# Shaping a nanobody against an ArsR family regulator

The starting design is a nanobody that lies along an exposed strand of its target, an ArsR family transcriptional regulator from Halobacteria (possibly a single domain of it). All structures and binding outcomes here are computer predictions, not measurements.

Target sequence: MGQSDRLNAITQLLGDECVQTILKETTQEPMSAAELNEACAASRATVYRRLDELTDRGLLVEQTKPDPDGHHHTVYAASLDRVTIDFVDGEFEVTVTTQQRAADRFTNFIEGLYDE

Starting nanobody: QVQLVESGGGLVQAGDSLRLSCAASGRTSNLLTMAWFRQAPGKEREFVAAINLHDGSTYYADSVRGRFTISKDNAKNTVNLRMNSLKSEDTAIYYCAASNVLRVSGRLYPSDVNYWGQGTQVTVSS

The two are predicted to dock like this:
Amino acid sequence: MGQSDRLNAITQLLGDECVQTILKETTQEPMSAAELNEACAASRATVYRRLDELTDRGLLVEQTKPDPDGHHHTVYAASLDRVTIDFVDGEFEVTVTTQQRAADRFTNFIEGLYDE
Amino acid sequence: QVQLVESGGGLVQAGDSLRLSCAASGRTSNLLTMAWFRQAPGKEREFVAAINLHDGSTYYADSVRGRFTISKDNAKNTVNLRMNSLKSEDTAIYYCAASNVLRVSGRLYPSDVNYWGQGTQVTVSS
Repeated sequence: MGQSDRLNAITQLLGDECVQTILKETTQEPMSAAELNEACAASRATVYRRLDELTDRGLLVEQTKPDPDGHHHTVYAASLDRVTIDFVDGEFEVTVTTQQRAADRFTNFIEGLYDE
Repeated sequence: QVQLVESGGGLVQAGDSLRLSCAASGRTSNLLTMAWFRQAPGKEREFVAAINLHDGSTYYADSVRGRFTISKDNAKNTVNLRMNSLKSEDTAIYYCAASNVLRVSGRLYPSDVNYWGQGTQVTVSS
């Protein structure tokens, strides 16, 4: 896949309203596909396809969450931090950065309490 | 925290093959790229090869293209570098690197790296 195709793929994905909703919602807490389908104005098939596309690019992380009945289901958490698009010498470069661990965020919260 | 441990370095003769391995442990879920860099005496650390941890695509410096192969083993959480047709110019300390940055070009720069291994020496005698 050439750089032009890769640019098109990432920009089209991020430009989709359902994708934007998925990323915003799963930044706050991990969510199931069913919960995300309720949040998106899109068909169930579209939501599942978007979840796969985001996961395949590392923008979402799948987690397994136990059910009360002993089974498991999949939830998704956003890992996207930043996308940078540079245009230098007539060429596009896209850079994707993922978020730090949740433990790091928890540690910063604890340190903030003691520092103040 | 991610810990990277390299293995497989050694002394070989020109034309030989060698396989380096890098075992990653810890919280690896947000990593996008793993790579090998190398540093010869008196030189800056230079890019060798990178692999996208999600789609498996690979990228090589021109100096090693066609001779080196980077691969990953998801079951063992390792990244390997198979080095064929070694030359004296390949003599260096080889560092495993891991990053939460992915560039669409596939290249990685040292400033992108979050975690470095301690390095493994490869010496190629002529």

Numbering is sequential along each chain and follows no antibody scheme. In CDR3, N100, L102 and V104 pair their backbones with target T98, V96 and V94. R103 rests on target T95, V104 also touches target Q3 and R6, and S105 hydrogen-bonds to target E93. In CDR1, N30 hydrogen-bonds to target T98, Q99 and Q100, while L32 covers target G58, V96 and T98. H54 in CDR2 also meets target G58.

Each design makes replacements in the incumbent, the best nanobody so far.

## 1. Y59→R/S105→D

Is the Y59→R/S105→D design predicted to bind worse than the incumbent? Yes, far worse, and no reliable pose emerges. Binder Y59 only grazes target R6, and S105 hydrogen-bonds to target E93. Both replacements put like charges near each other, so repulsion at either site could be responsible.

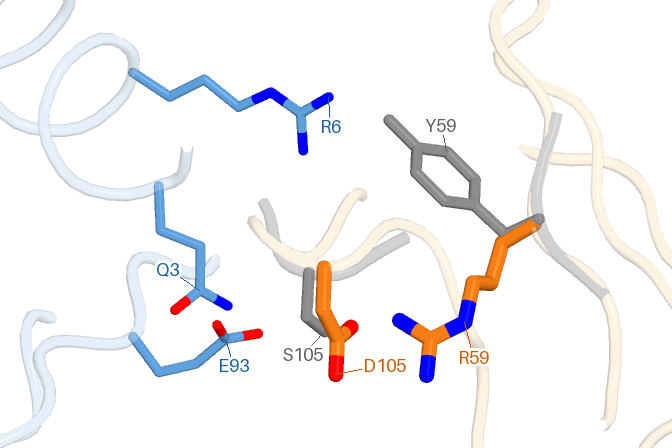
Y59→R/S105→D is overlaid on the earlier pose near target Q3, R6 and E93, with old side chains gray, new ones orange and target residues blue. Throughout, dashed lines are the polar contacts of just the one model drawn; only those that persist from model to model count as bonds in the text.

## 2. V104→L

If the incumbent acquires V104→L, which way does predicted binding move? Probably nowhere. Leucine keeps valine's packing against target Q3, R6 and V94, along with its backbone bonds. Binder S105 loses its bonds to target E93, which suggests they are not indispensable. The incumbent stays.

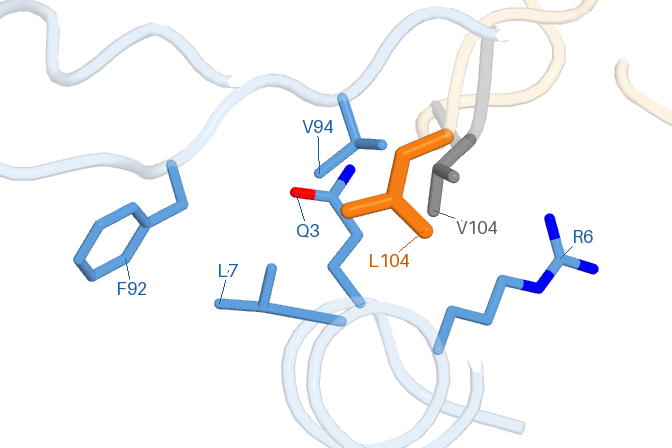
V104→L is shown among target Q3, R6, L7, F92 and V94.

## 3. R27→D/N30→D

Does R27→D/N30→D improve or worsen modelled binding? Neither, so it is not kept. Binder D27 forms a salt bridge with target R101, which arginine only brushed. D30 keeps the backbone bond to target T98 but loses asparagine's bonds to target Q99 and Q100. Gain and loss may cancel.

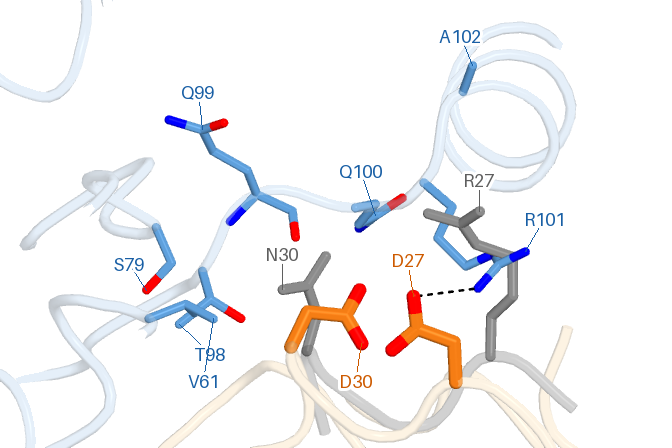
R27→D/N30→D is shown near target V61, S79 and T98 through A102.

## 4. N30→Q/L32→F

How does N30→Q/L32→F compare with the incumbent in predicted affinity? It falls far short, with no trustworthy pose. Longer glutamine may misplace the amide that bonded to target Q99 and Q100, or phenylalanine may crowd leucine's place on target G58, V96 and T98. The two effects cannot be separated.

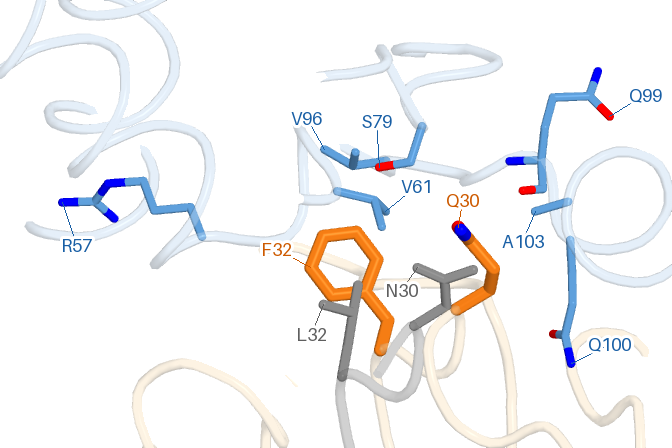
N30→Q/L32→F is shown near target R57, V61, V96, Q99 and Q100.

## 5. N100→T/R103→T

Up, down or flat: where does computed binding go after N100→T/R103→T? Sharply down, leaving the pose uncertain. Binder N100 makes several hydrogen bonds to target T98, and R103 lies on target T95. Short, branched threonines may fit these places poorly, though either one could be the cause.

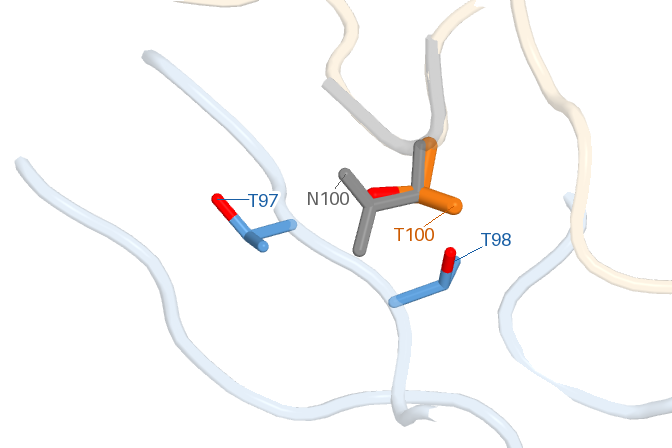
N100→T is overlaid on the earlier pose beside target T97 and T98.

## 6. R27→N/V101→H

Would R27→N/V101→H be expected to bind better or worse than the incumbent? Worse. Yet binder N27 bonds to target D104, H101 bonds to and rests on target T97, and S29 reaches target V61. The old side chains hardly touched the target, so the contacts do not explain the decline.

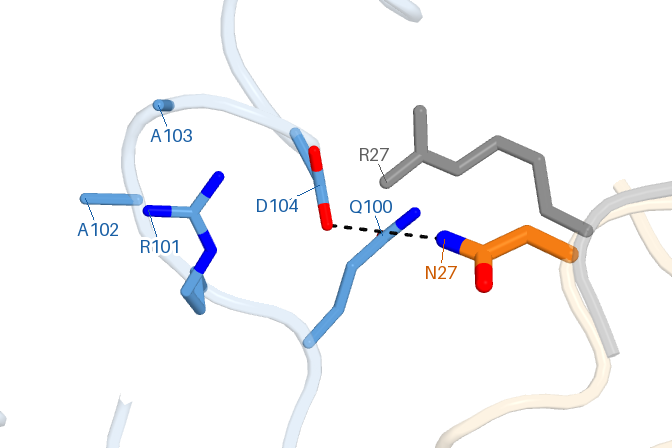
R27→N is shown beside target Q100 through D104.

## 7. N30→Y/D55→E

Is the N30→Y/D55→E design predicted to bind worse than the incumbent? No, better, and it becomes the incumbent. Binder Y30 gives up asparagine's bonds to target Q99 and Q100, instead spreading over them and over target V61 and S79. It keeps the backbone bond to target T98 and adds a hydrogen bond to target D104.

Binder E55 forms a salt bridge with target R57, where the shorter aspartate had no lasting contact, and S29 settles on target V61. Broader packing and charge pairing could both contribute.

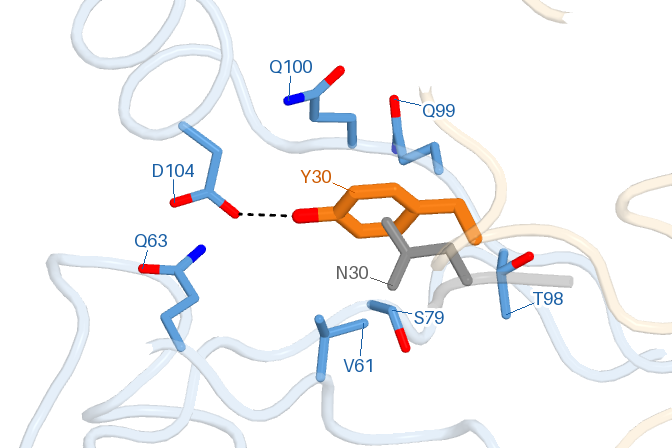
N30→Y is shown among target V61, S79, T98, Q99, Q100 and D104.

## 8. S57→V

Suppose the incumbent takes on S57→V: which way does modelled binding move? It most likely stays flat. Valine touches target R6, where serine had no stable contact, but this small patch apparently adds little. Serine stays.

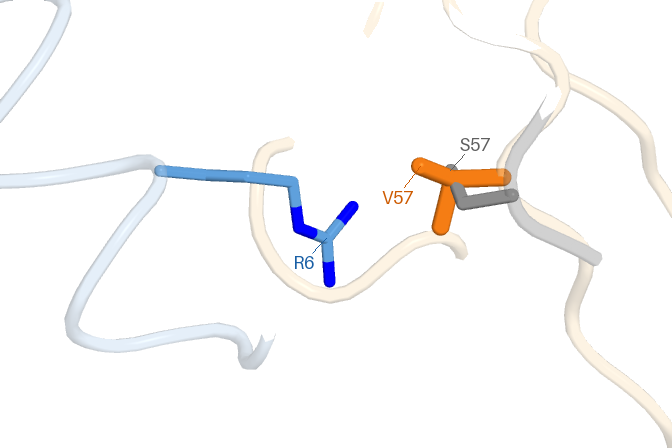
S57→V is shown beside target R6.

## 9. Y30→N/V101→P

Does Y30→N/V101→P improve or worsen predicted binding? It worsens it greatly, and no dependable pose remains. Reverting binder position 30 removes the ring from target V61, Q99 and Q100, but the starting design docks with asparagine there. Suspicion therefore falls on proline. Binder V101 hardly touches the target, yet it sits between two strand-pairing residues, whose geometry proline could distort.

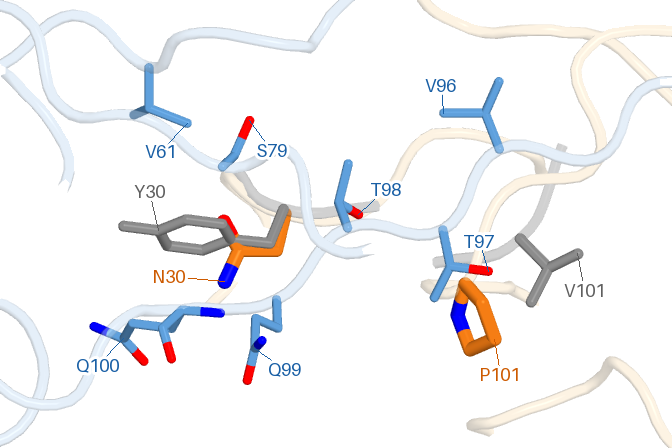
Y30→N/V101→P is overlaid on the earlier pose near target V61, S79 and V96 through Q100.

## 10. N100→L

How does N100→L compare with the incumbent in computed affinity? It matches closely and is not adopted. Leucine loses asparagine's side-chain bond and packing at target T98, but its backbone bonds survive. The backbone seems to do the essential work here.

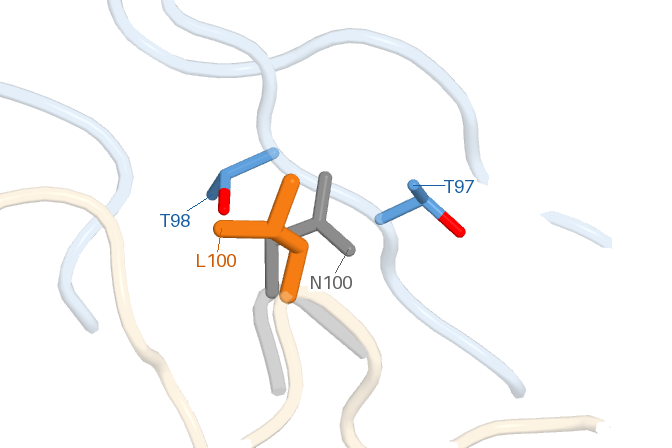
N100→L is shown beside target T97 and T98.

## 11. R27→Y/Y30→L

Is predicted binding up, down or flat after R27→Y/Y30→L? Flat, so the incumbent holds. Binder L30 still covers target Q99 and Q100 and keeps its backbone bond to target T98, but loses target V61, S79 and D104. Binder Y27 trades arginine's packing on target N108 for a bond to target D104, perhaps compensating.

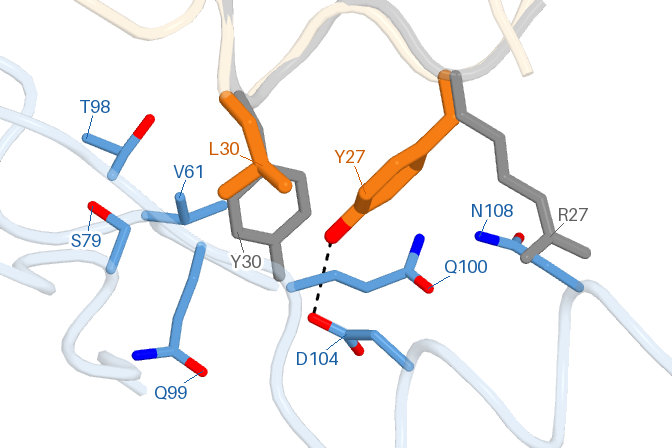
R27→Y/Y30→L is shown near target V61, T98, Q99, Q100, D104 and N108.

## 12. V101→S/S105→K

Would V101→S/S105→K bind better or worse in the model? Far worse than the incumbent. Binder position 101 stays in marginal contact. K105 might seem a partner for target E93, but it loses serine's bonds there and only skims target Q3. Binder V104 also loses backbone bonds to target R6 and E93. Lysine may unsettle this end of the loop, although serine at 101 could share the blame.

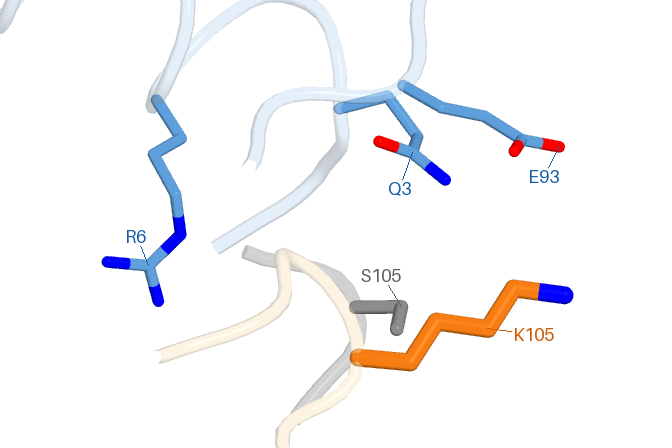
S105→K is shown near target Q3, R6 and E93.

## 13. H54→F/V104→I

Is the H54→F/V104→I design predicted to bind worse than the incumbent? No, better, and both replacements carry forward. Binder F54 covers target D56, R57 and G58 as histidine did, with a less polar ring. I104 keeps valine's backbone bonds and extends its packing from target R6 and V94 to L7 and E93. Binder R103 gains a bond to target T95.

Isoleucine adds bulk while retaining valine's strand-friendly branching, which leucine lacks. That may help, but its share cannot be separated from phenylalanine's.

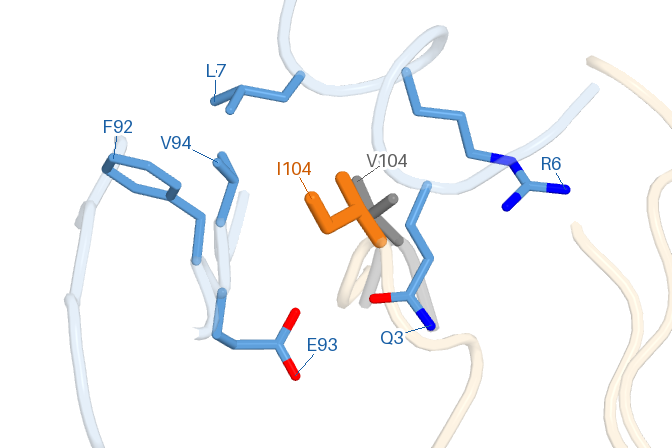
V104→I is shown among target Q3, R6, L7, F92, E93 and V94.

## 14. L102→W

If the incumbent acquires L102→W, where does predicted binding go? Upward, making this the new incumbent. Leucine contributes only backbone pairing with target V96. Tryptophan preserves that and packs against target V96 and R6, while binder R27 gains a bond to target N108. This lone replacement earns the credit, probably because its broad ring covers both the valine and the long arginine side chain.

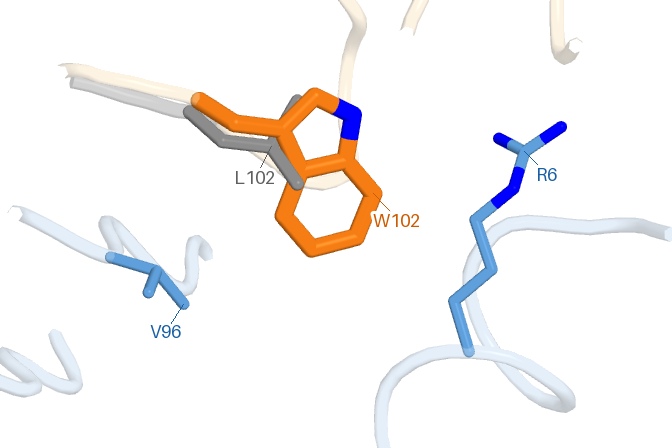
L102→W is shown beside target R6 and V96.

## 15. N100→R/R103→Y

Does N100→R/R103→Y improve or worsen computed binding? It worsens it severely, with no credible pose. The replacements disturb binder N100's place on target T98 and R103's contacts with target E93 and T95. Both designs that replace R103 lose their pose, hinting that it matters, but both also change N100.

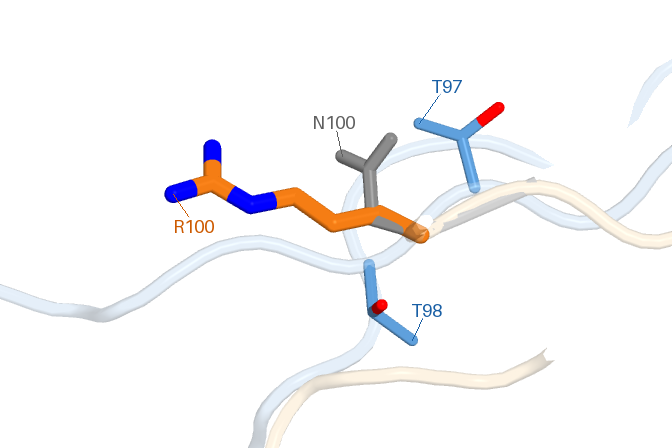
N100→R is overlaid on the earlier pose beside target T97 and T98.

## 16. L32→S

How does L32→S compare with the incumbent in expected affinity? It falls short. Leucine covers target G58, V96 and T98, whereas serine makes no lasting contact. Binder R27's bond to target N108 and S29's contact with target V61 also vanish. Leucine's nonpolar bulk probably helps seat CDR1, and it stays.

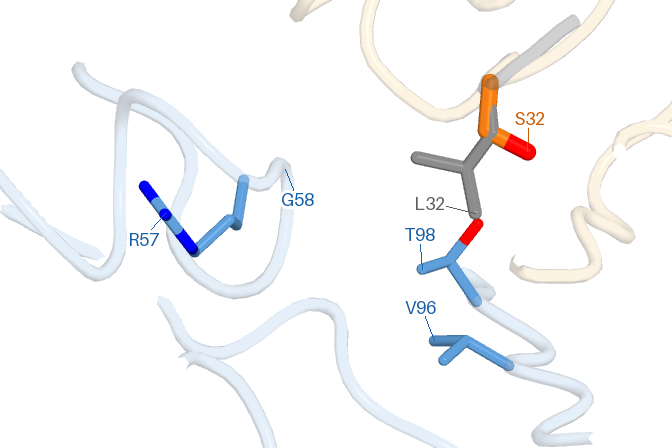
L32→S is shown near target R57, G58, V96 and T98.

## 17. Y59→D

Up, down or flat for predicted binding after Y59→D? Flat, and tyrosine stays. In the incumbent, binder Y59 rests on and hydrogen-bonds to target R6. Aspartate makes no persistent contact despite its complementary charge, and binder R27's bond to target N108 disappears. These contacts seem dispensable.

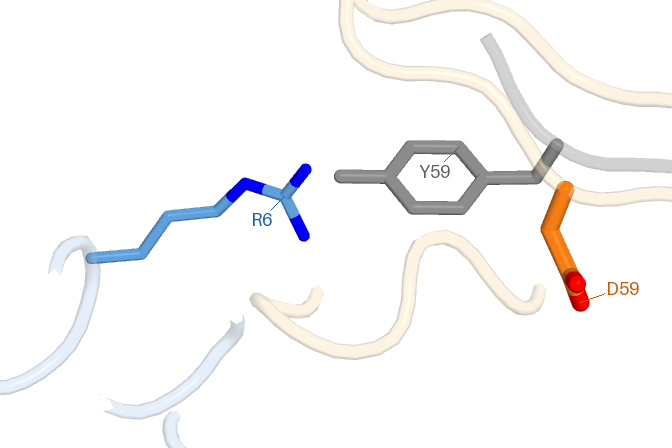
Y59→D is shown near target R6.

## What this target wants

The best design is design 14, which carries N30→Y/H54→F/D55→E/L102→W/V104→I. It is predicted to bind far better than the start, with a confidently modelled interface.

Final nanobody: QVQLVESGGGLVQAGDSLRLSCAASGRTSYLLTMAWFRQAPGKEREFVAAINLFEGSTYYADSVRGRFTISKDNAKNTVNLRMNSLKSEDTAIYYCAASNVWRISGRLYPSDVNYWGQGTQVTVSS

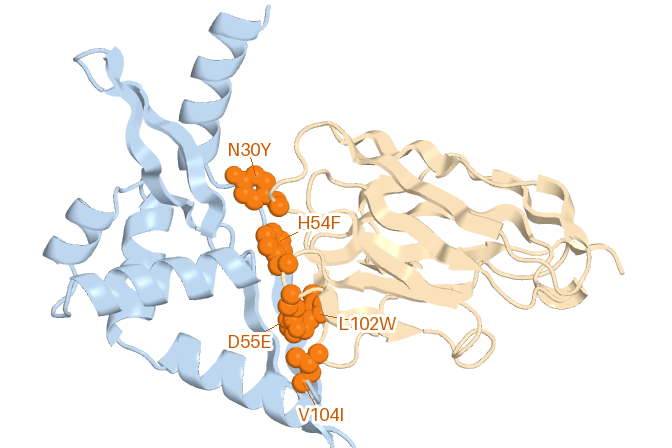
The final complex shows the target in pale blue, the binder in pale orange and the side chains changed from the start as orange spheres.

The predictions favor a CDR3 whose backbone at 100, 102 and 104 pairs with target T98, V96 and V94. On that frame they favor nonpolar packing: tryptophan at 102 against target R6 and V96 has the clearest support, along with leucine at 32 over target G58, V96 and T98.

Binder Y30 over target Q99 and Q100, F54 over target D56 through G58, and I104 beside target L7 also fit this pattern, though each arrives in a pair. E55 is carried along, but its salt bridge is not among the final contacts. Binder positions 57 and 59 show some tolerance, and extra polar contacts from 27 bring no evident gain.

The predictions argue against shrinking binder L32 to serine. Less certainly, because the evidence comes from paired replacements, they favor keeping R103 on target T95 and a small, neutral side chain at 105 beside target E93, while avoiding proline at 101 and phenylalanine at 32.